# An Antibody Fv on the Helical Face of Lactoylglutathione Lyase

An arginine projected from a glutamate-rich helix of bacterial lactoylglutathione lyase, the target. In the starting Fv, an aspartate and two tyrosines from VH gathered around it, while VL reached toward the start of the helix and neighboring loops. All structures here were modeled, and every effect on binding is a prediction rather than a measurement.

Target sequence: MIKGIHHISMKCGMAEELAKVREFYIELLGLKVIREWAEGMMIDTGNGLLEIFTNGDGTHCLGAIRHMALLTDDVDEIAAKVKAAGYEVFIEPNDKVIASNPPYPIRMAFCYGPLGEQVEFFMER

Starting Fv: VH: EVQLVQSGAEVKKPGASVKVSCKASGFTIKYSLIHWVRQRPGQGLEWIGWIDAYTGDTMFDPKFQGKARITVDASISTAYLELSRLRSDDTAVYYCSRTFFNYWGQGTLVTVSS VL: AVVMTQTPLSLPVTLGQPASISCKSSQSYLQSNRYTYVNWFQQRPGQSPKRLIYLTSRRASGVPDRFSGSGSGTDFTLKISRVEAEDLGVYYCWQHVNDLSTFGQGTKLEIK

The two are predicted to dock like this:
Amino acid sequence: MIKGIHHISMKCGMAEELAKVREFYIELLGLKVIREWAEGMMIDTGNGLLEIFTNGDGTHCLGAIRHMALLTDDVDEIAAKVKAAGYEVFIEPNDKVIASNPPYPIRMAFCYGPLGEQVEFFMER
Amino acid sequence: EVQLVQSGAEVKKPGASVKVSCKASGFTIKYSLIHWVRQRPGQGLEWIGWIDAYTGDTMFDPKFQGKARITVDASISTAYLELSRLRSDDTAVYYCSRTFFNYWGQGTLVTVSS
Amino acid sequence: AVVMTQTPLSLPVTLGQPASISCKSSQSYLQSNRYTYVNWFQQRPGQSPKRLIYLTSRRASGVPDRFSGSGSGTDFTLKISRVEAEDLGVYYCWQHVNDLSTFGQGTKLEIK
């Protein structure tokens, strides 16, 4: 029986890219490292892990998995914090209603992360 | 606000050592790299090396290997560059900078003269 | 070690006109087709350097949209679509390979 998402994995290159990951996910977003080993780490997001491998080749591109959405109780606060730290917020906080049955009202924002990845900040209304 | 504040200017004789400090505020230094960069009078920027404040690992441009030492004291949010066996051509402004080079110290002039 | 070569080293410009600076990385130790990213820095007279472009093409916070970066492989370009008086200074490209960092020699942007 599938029990949920255990982790989402990213690769980064050398120590410089790994430091960028720590600055964003650990320092800025306040997430905690729960495991470290020679080639990587796992960062707890509350409902799953972000896994970082350090054996990347420095190339980063978008594929079919377009972004990661992090659940937060204050989208505006997080987006402002990220923007003030010099990261590009490319979709400012705004309300949406996903036209499902029943409708799913949300608030969200998007930024580019330290490796060029797309990160969504997401809350239910 | 993020700041990197460096120690003041130094005057040294050839053969001496110097230790320049770089104090960080507005961020947690232990998650960052701290780079050191040299700029000799009228010349361009030269990367010296970095320290990963999280692991303690260092990396140096080969021409500074054995000449430069980089350390960090995370308890006081301060990185250090130590240069040994100074020569007159080590006269330069020395900058510290954060991981992305998005913040730079104000520079420290080190003058080496007899 | 990797060498970053900038051309030109001195670039006289007329205000309001475009400017373009080239940066090439060497591959003297590697027979690799790996893609790498560059940063671009501006240093105004008497000031610390300021990051303009990172990840080859992304503008740093607060950098005007007249600045753009492009390139791939070993060839990279910084463009200013319309030079303003405040753009005067020296421009550096920068790259890291295997955790070693290298600056280009600098390009001095001067008003004619």
């Amino acid at each position: 029986m599938i029990k949920g998402i255990h982790h989402i994995s990213m690769k980064c290159g050398m120590a410089e890219e790994l430091a960028k990951v720590r600055e964003f996910y650990i320092e800025l977003l306040g997430l905690k490292v729960i495991r470290e080993w020679a080639e990587g780490m796992m960062i707890d997001t509350g409902n799953g892990l972000l896994e970082i491998f350090t054996n990347g080749d420095g190339t980063h591109c978008l594929g079919a998995i377009r972004h990661m959405a992090l659940l937060t109780d204050d989208v505006d606060e997080i987006a402002a914090k990220v923007k003030a730290a010099g990261y590009e917020v490319f979709i400012e906080p705004n309300d949406k209603v996903i036209a499902s049955n029943p409708p799913y009202p949300i608030r969200m924002a998007f930024c580019y992360g330290p490796l060029g990845e797309q990160v969504e900040f997401f809350m239910e209304r | 606000e993020v700041q990197l504040v460096q120690s003041g200017a130094e005057v040294k004789k050839p053969g001496a050592s110097v230790k320049v400090s770089c104090k960080a505020s507005g961020f947690t230094i232990k998650y960052s790299l701290i780079h050191w960069v040299r700029q000799r009078p009228g010349q361009g920027l030269e990367w010296i090396g970095w320290i990963d404040a999280y692991t303690g690992d260092t990396m140096f441009d080969p021409k500074f290997q054995g000449k430069a030492r980089i350390t960090v004291d995370a308890s006081i949010s301060t990185a250090y560059l130590e240069l040994s066996r100074l020569r007159s051509d080590d006269t330069a402004v020395y900058y510290c900078s954060r991981t992305f080079f998005n913040y730079w110290g104000q520079g420290t002039l080190v003058t080496v003269s007899s | 070690a990797v060498v970053m070569t900038q051309t030109p080293l001195s670039l006289p410009v007329t205000l309001g006109q475009p400017a373009s600076i080239s940066c090439k990385s060497s591959q003297s130790y590697l027979q690799s087709n790996r893609y790498t990213y560059v940063n671009w820095f501006q240093q105004r007279p008497g000031q610390s350097p300021k990051r303009l472009i990172y990840l080859t093409s992304r503008r740093a916070s607060g950098v005007p949209d007249r600045f753009s970066g492009s390139g791939s492989g070993t060839d990279f370009t910084l463009k200013i679509s319309r030079v303003e008086a405040e753009d005067l200074g020296v421009y550096y490209c920068w790259q890291h390979v295997n955790d070693l960092s290298t600056f280009g020699q600098g390009t001095k942007l001067e008003i004619k």

Residues are numbered sequentially along each chain. Each variant was made from, and compared with, the parent, meaning the best design up to that point.

## CDR-L1 and the contact with target E27

The mutation VL Y35→T was flagged as probably binding more loosely than the parent. This CDR-L1 tyrosine had only grazed target D57, and the variant could not be placed reliably on the target. So faint a contact did not explain the loss, though the ring may have supported its own loop.

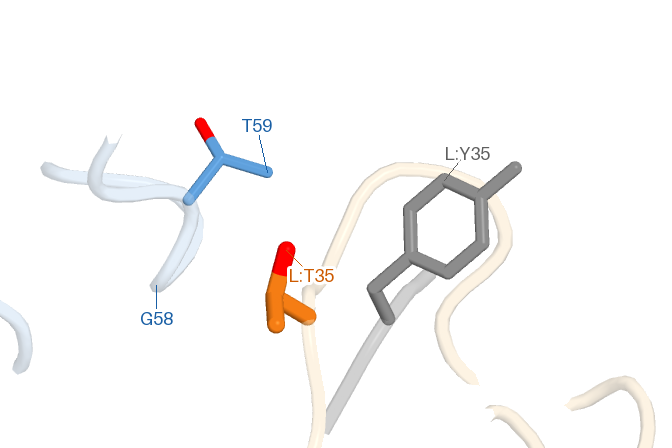
VL Y35→T near target G58 and T59, with the old side chain in gray, the new one in orange and target residues in blue. Throughout, dashed lines are the polar contacts of just the one model drawn; the description keeps to bonds found in a majority of the models.

VH T28→G, according to the model, probably lowered affinity sharply. The CDR-H1 threonine had hydrogen-bonded to target E27 through both backbone and side chain, whereas the glycine variant had no dependable binding geometry. Glycine removed the hydroxyl and may also have made the backbone too flexible.

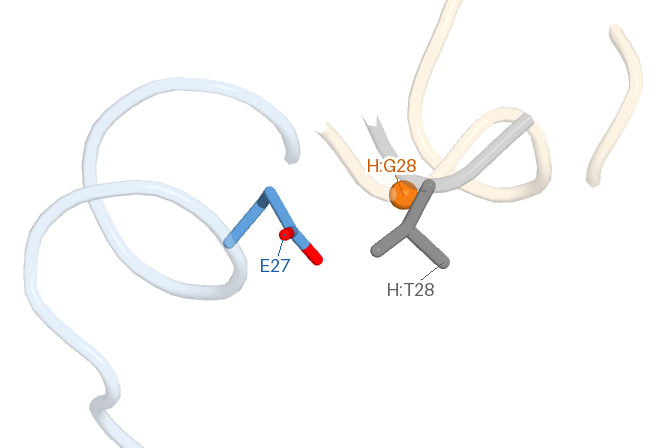
VH T28→G beside target E27.

VH T28→S was expected to weaken the complex greatly. Serine retained a hydroxyl that could have met target E27, yet the placement of the Fv again became uncertain. Threonine's branching methyl group may therefore have mattered, perhaps by orienting the hydroxyl or steadying the loop.

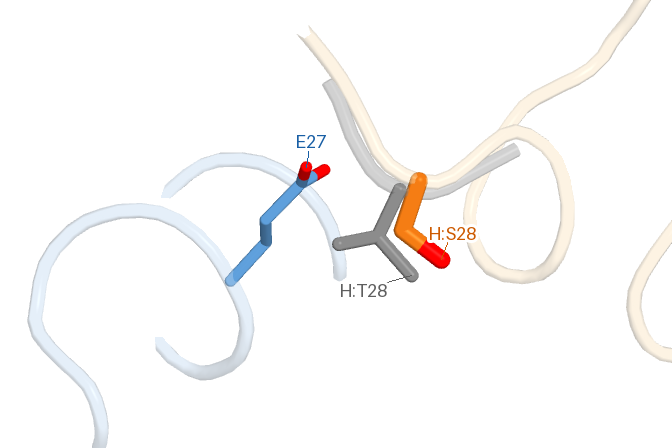
VH T28→S beside target E27.

## Around target E16 and R22

With VL S101→V in place, the parent was predicted to be outperformed as a binder. The CDR-L3 serine had hydrogen-bonded to target E16. Valine made no lasting contact, but nearby VL H96 came to rest against target M14. Any benefit thus seemed indirect, and the serine's bond dispensable. This variant became the parent.

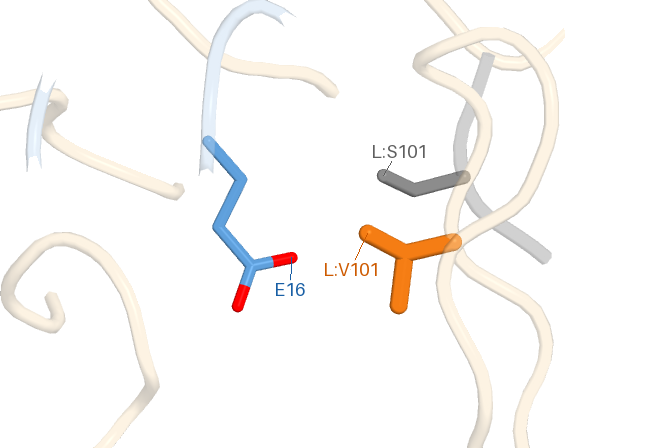
VL S101→V near target E16.

Taken on its own, VH Y31→E appeared in the model to disfavor binding strongly. The CDR-H1 tyrosine had lain across target R22, I26 and E27, and the variant gave no trustworthy arrangement. Glutamate might have paired with R22, but it probably suffered from covering I26 poorly and bringing negative charge toward target E23 and E27.

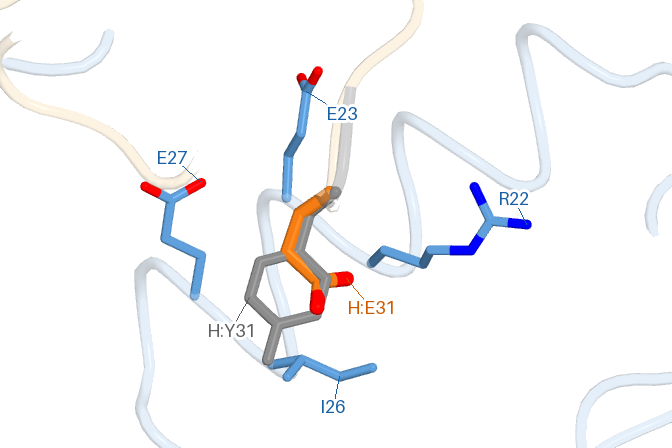
VH Y31→E, laid onto the parent's pose, with target R22, E23, I26 and E27.

VH Y31→V likely left predicted complex formation about unchanged. Valine lost target I26 but leaned on R22, E23 and E27, with a backbone hydrogen bond to R22. Elsewhere, VL R34 gained a bond to the backbone of target D57. Against this, VH R98 lost its salt bridge to target E27, VH T28 its nonpolar contact with E27, and VL Y37 its nonpolar contact with target H60. A smaller uncharged side chain evidently sufficed, but the parent was kept.

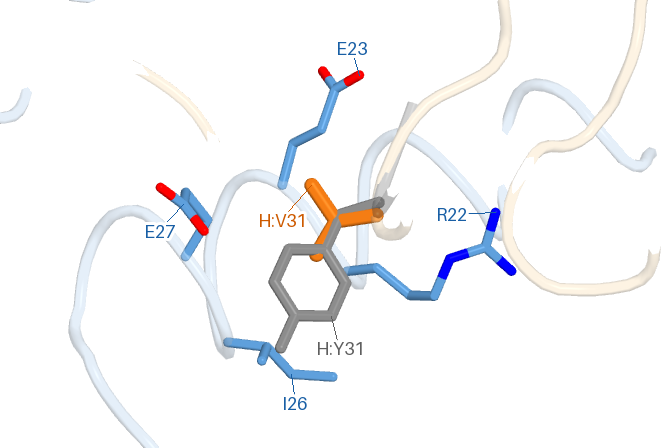
VH Y31→V with target R22, E23, I26 and E27.

## The helix face and its flanking loops

The combination of VH T28→I, VH F100→Y, VL S32→V and VL R34→M was flagged as probably far looser than the parent. VH T28 had bonded to target E27, and VH F100 in CDR-H3 had lain against target K20. In CDR-L1, S32 had just brushed target T59, and R34 had no persistent partner. The variant could not be positioned with confidence. Losing the threonine hydroxyl was a plausible cause, though no mutation was isolated.

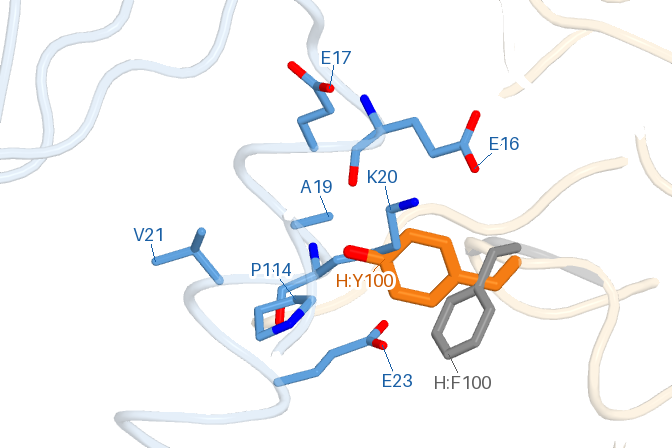
VH F100→Y, laid onto the parent's pose, among target residues including E16, K20 and P114.

Together, VH Y31→R, VH L33→I, VH Y103→F and VL S32→D probably cut affinity steeply, by the model's account. VH Y31 had covered target R22, I26 and E27, and VH L33 had fitted against target A15, E16 and A19. VH Y103 had only skimmed target A84 and A85, as VL S32 had target T59. No reliable complex emerged. The new arginine may have been repelled by R22, or isoleucine may have fitted the alanines poorly, but the effects could not be separated.

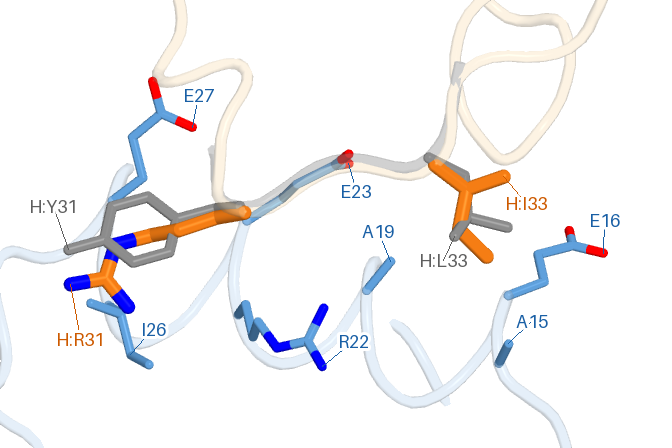
VH Y31→R and L33→I, laid onto the parent's pose, with target residues including A15, A19, R22 and E27.

VL Y35→E was expected to weaken the complex severely. In this parent the tyrosine rested against target H60, while glutamate found no stable partner. VL Y37 also lost its nonpolar contact with H60, and VH T28 its own with target E27. Together with the threonine result, this suggested that the ring helped seat CDR-L1.

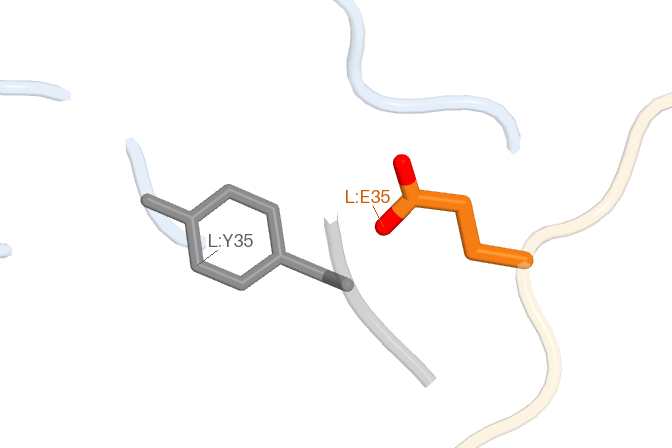
VL Y35→E, with the old binder laid onto the new pose and no target residue near enough to draw.

Had VH T99→H, VL Y35→W, VL Y37→R and VL R58→I been adopted, the parent would have been the far better binder in the predictions. VH T99 in CDR-H3 had nestled among target E16, A19, K20 and E23, hydrogen-bonding to E23. VL Y35 had touched target H60, VL Y37 had bonded to target E17, H60 and the G58 backbone, and VL R58 in CDR-L2 had leaned on target Y112. The variant's placement was unresolved, and with both chains disturbed, no single mutation could be blamed.

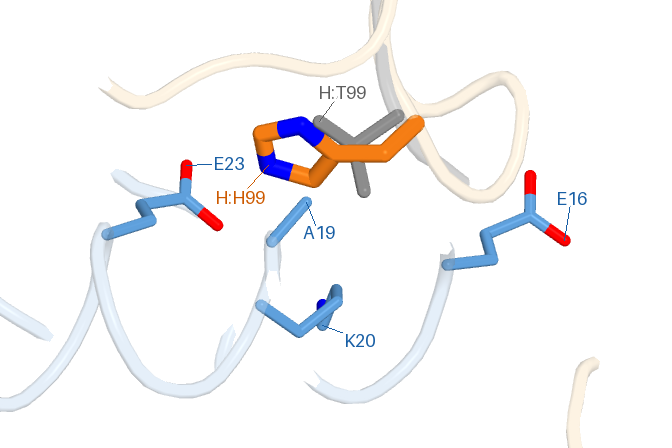
VH T99→H among target E16, A19, K20 and E23.

By itself, VH T99→N appeared to disfavor modeled binding heavily. Asparagine could in principle have bonded to target E23, but no convincing geometry was found. The snug space among target E16, A19 and K20 probably suited threonine's compact, partly nonpolar shape better than a larger polar group.

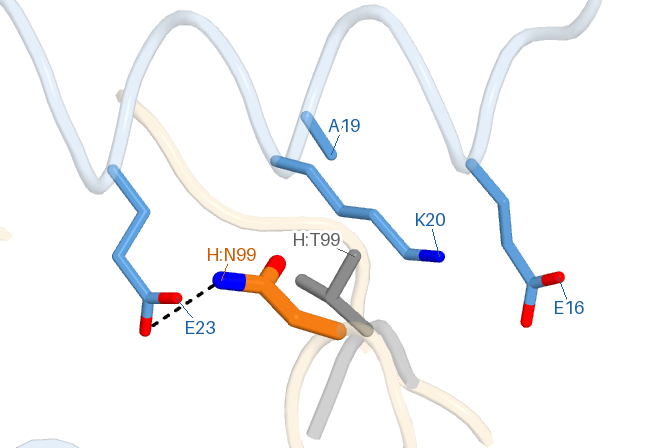
VH T99→N among target E16, A19, K20 and E23.

## CDR-H3, CDR-L3 and the center of the site

VH N102→Q likely favored complex formation in the model. The CDR-H3 asparagine had made no sustained contact, but glutamine, longer by a methylene, hydrogen-bonded to target K20 and the backbone of target A85. VH H35 and the VH F100 backbone also gained bonds to target E16, and F100 met target E17, although VH L33 left target A19. The extra reach plausibly helped settle the loop, and this variant became the parent.

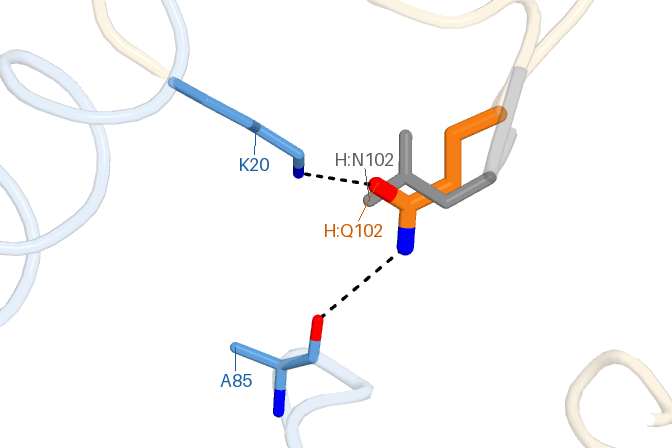
VH N102→Q with target K20 and A85.

VL H96→S was flagged as a probably looser binder than the parent. The CDR-L3 histidine had pressed against target M14 and E16 and bonded to E16, and serine kept only the bond. VH H35 lost its bond to E16, and VH T99 drew away from target E16 and K20. New contacts of VH L33 with target A19 and VL Y35 with target T59 apparently did not compensate. In this parent, the ring seemed to help brace the center.

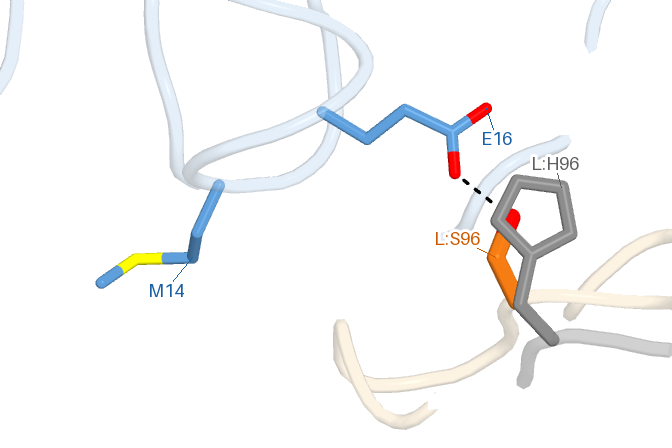
VL H96→S with target M14 and E16.

The set of VH S32→N, VH L33→F, VH Y54→L and VL N98→G probably reduced modeled affinity greatly. VH S32 had bonded to target E23, and VH L33 had touched target A15 and E16. VH Y54 in CDR-H2 had lain against target R22 and bonded to target E36, while VL N98 had no regular partner. The variant had no dependable placement. Crowding by phenylalanine and loss of the tyrosine hydroxyl were both possible causes, neither tested alone.

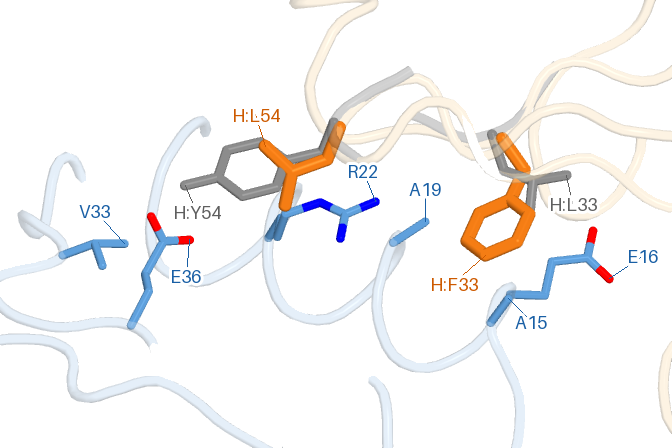
VH L33→F and Y54→L, laid onto the parent's pose, with target residues including A15, E16, R22 and E36.

Jointly, VH D57→K, VH F101→L, VL H96→S and VL V101→S were expected to strengthen the complex. VH position 57 and VL position 101 made no lasting contact before or after, and VH position 101 still only grazed target E16. VL S96 merely brushed target M14 and E16, where histidine had engaged both. Elsewhere, VL R34 bonded to the target D57 backbone, VL Y35 met target G116, and VH L33 shifted from target A15 to A19.

Lysine may have suited the acidic target better than aspartate, but no mutation could be credited individually. Since VL H96→S had been unfavorable alone, its effect apparently depended on the accompanying changes. The whole set was carried forward.

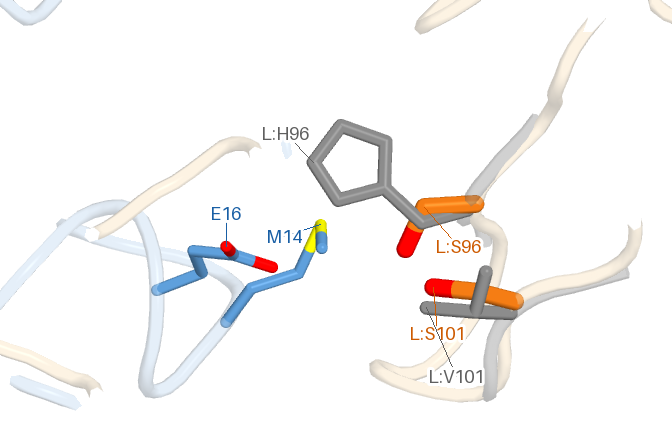
VL H96→S and V101→S near target M14 and E16.

## The interface as a whole

That last variant was the best design overall, predicted to bind far better than the start and modeled with confidence. It carried VH D57→K, VH F101→L, VH N102→Q and VL H96→S, with VL position 101 back at its original serine.

Final Fv: VH: EVQLVQSGAEVKKPGASVKVSCKASGFTIKYSLIHWVRQRPGQGLEWIGWIDAYTGKTMFDPKFQGKARITVDASISTAYLELSRLRSDDTAVYYCSRTFLQYWGQGTLVTVSS VL: AVVMTQTPLSLPVTLGQPASISCKSSQSYLQSNRYTYVNWFQQRPGQSPKRLIYLTSRRASGVPDRFSGSGSGTDFTLKISRVEAEDLGVYYCWQSVNDLSTFGQGTKLEIK

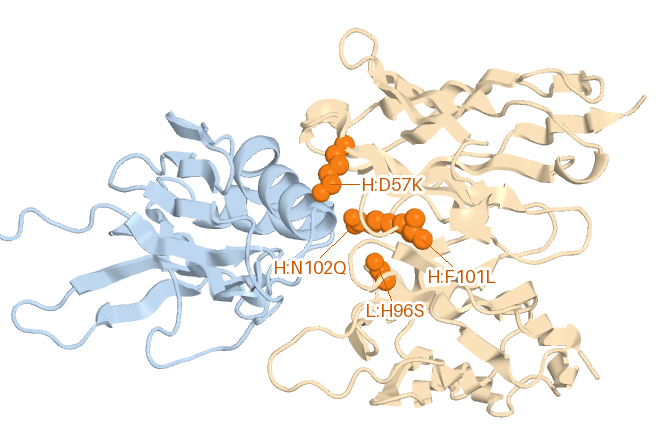
The final complex, with the target in pale blue, the Fv in pale orange and side chains that differ from the start as orange spheres.

The predictions favored a binder that matched the charges along the target helix with closely fitted side chains. Threonine was preferred at VH 28, facing target E27, and at VH 99, facing target E23. VH 31 accepted uncharged tyrosine or valine, and VH 102 favored glutamine, long enough to reach target K20. The salt bridges from VH D52 to target R22 and from VH R98 to target E23 and E27 were present at both start and finish, though neither position was varied.

On the flank, the predictions favored tyrosine at VL 35, which finally lay against target H60, L115 and G116, while VL Y37 bonded to target E17. The VL residues around target E16 seemed best judged in combination. The changes to avoid were glycine or serine at VH 28, asparagine at VH 99, glutamate at VH 31, and threonine or glutamate at VL 35.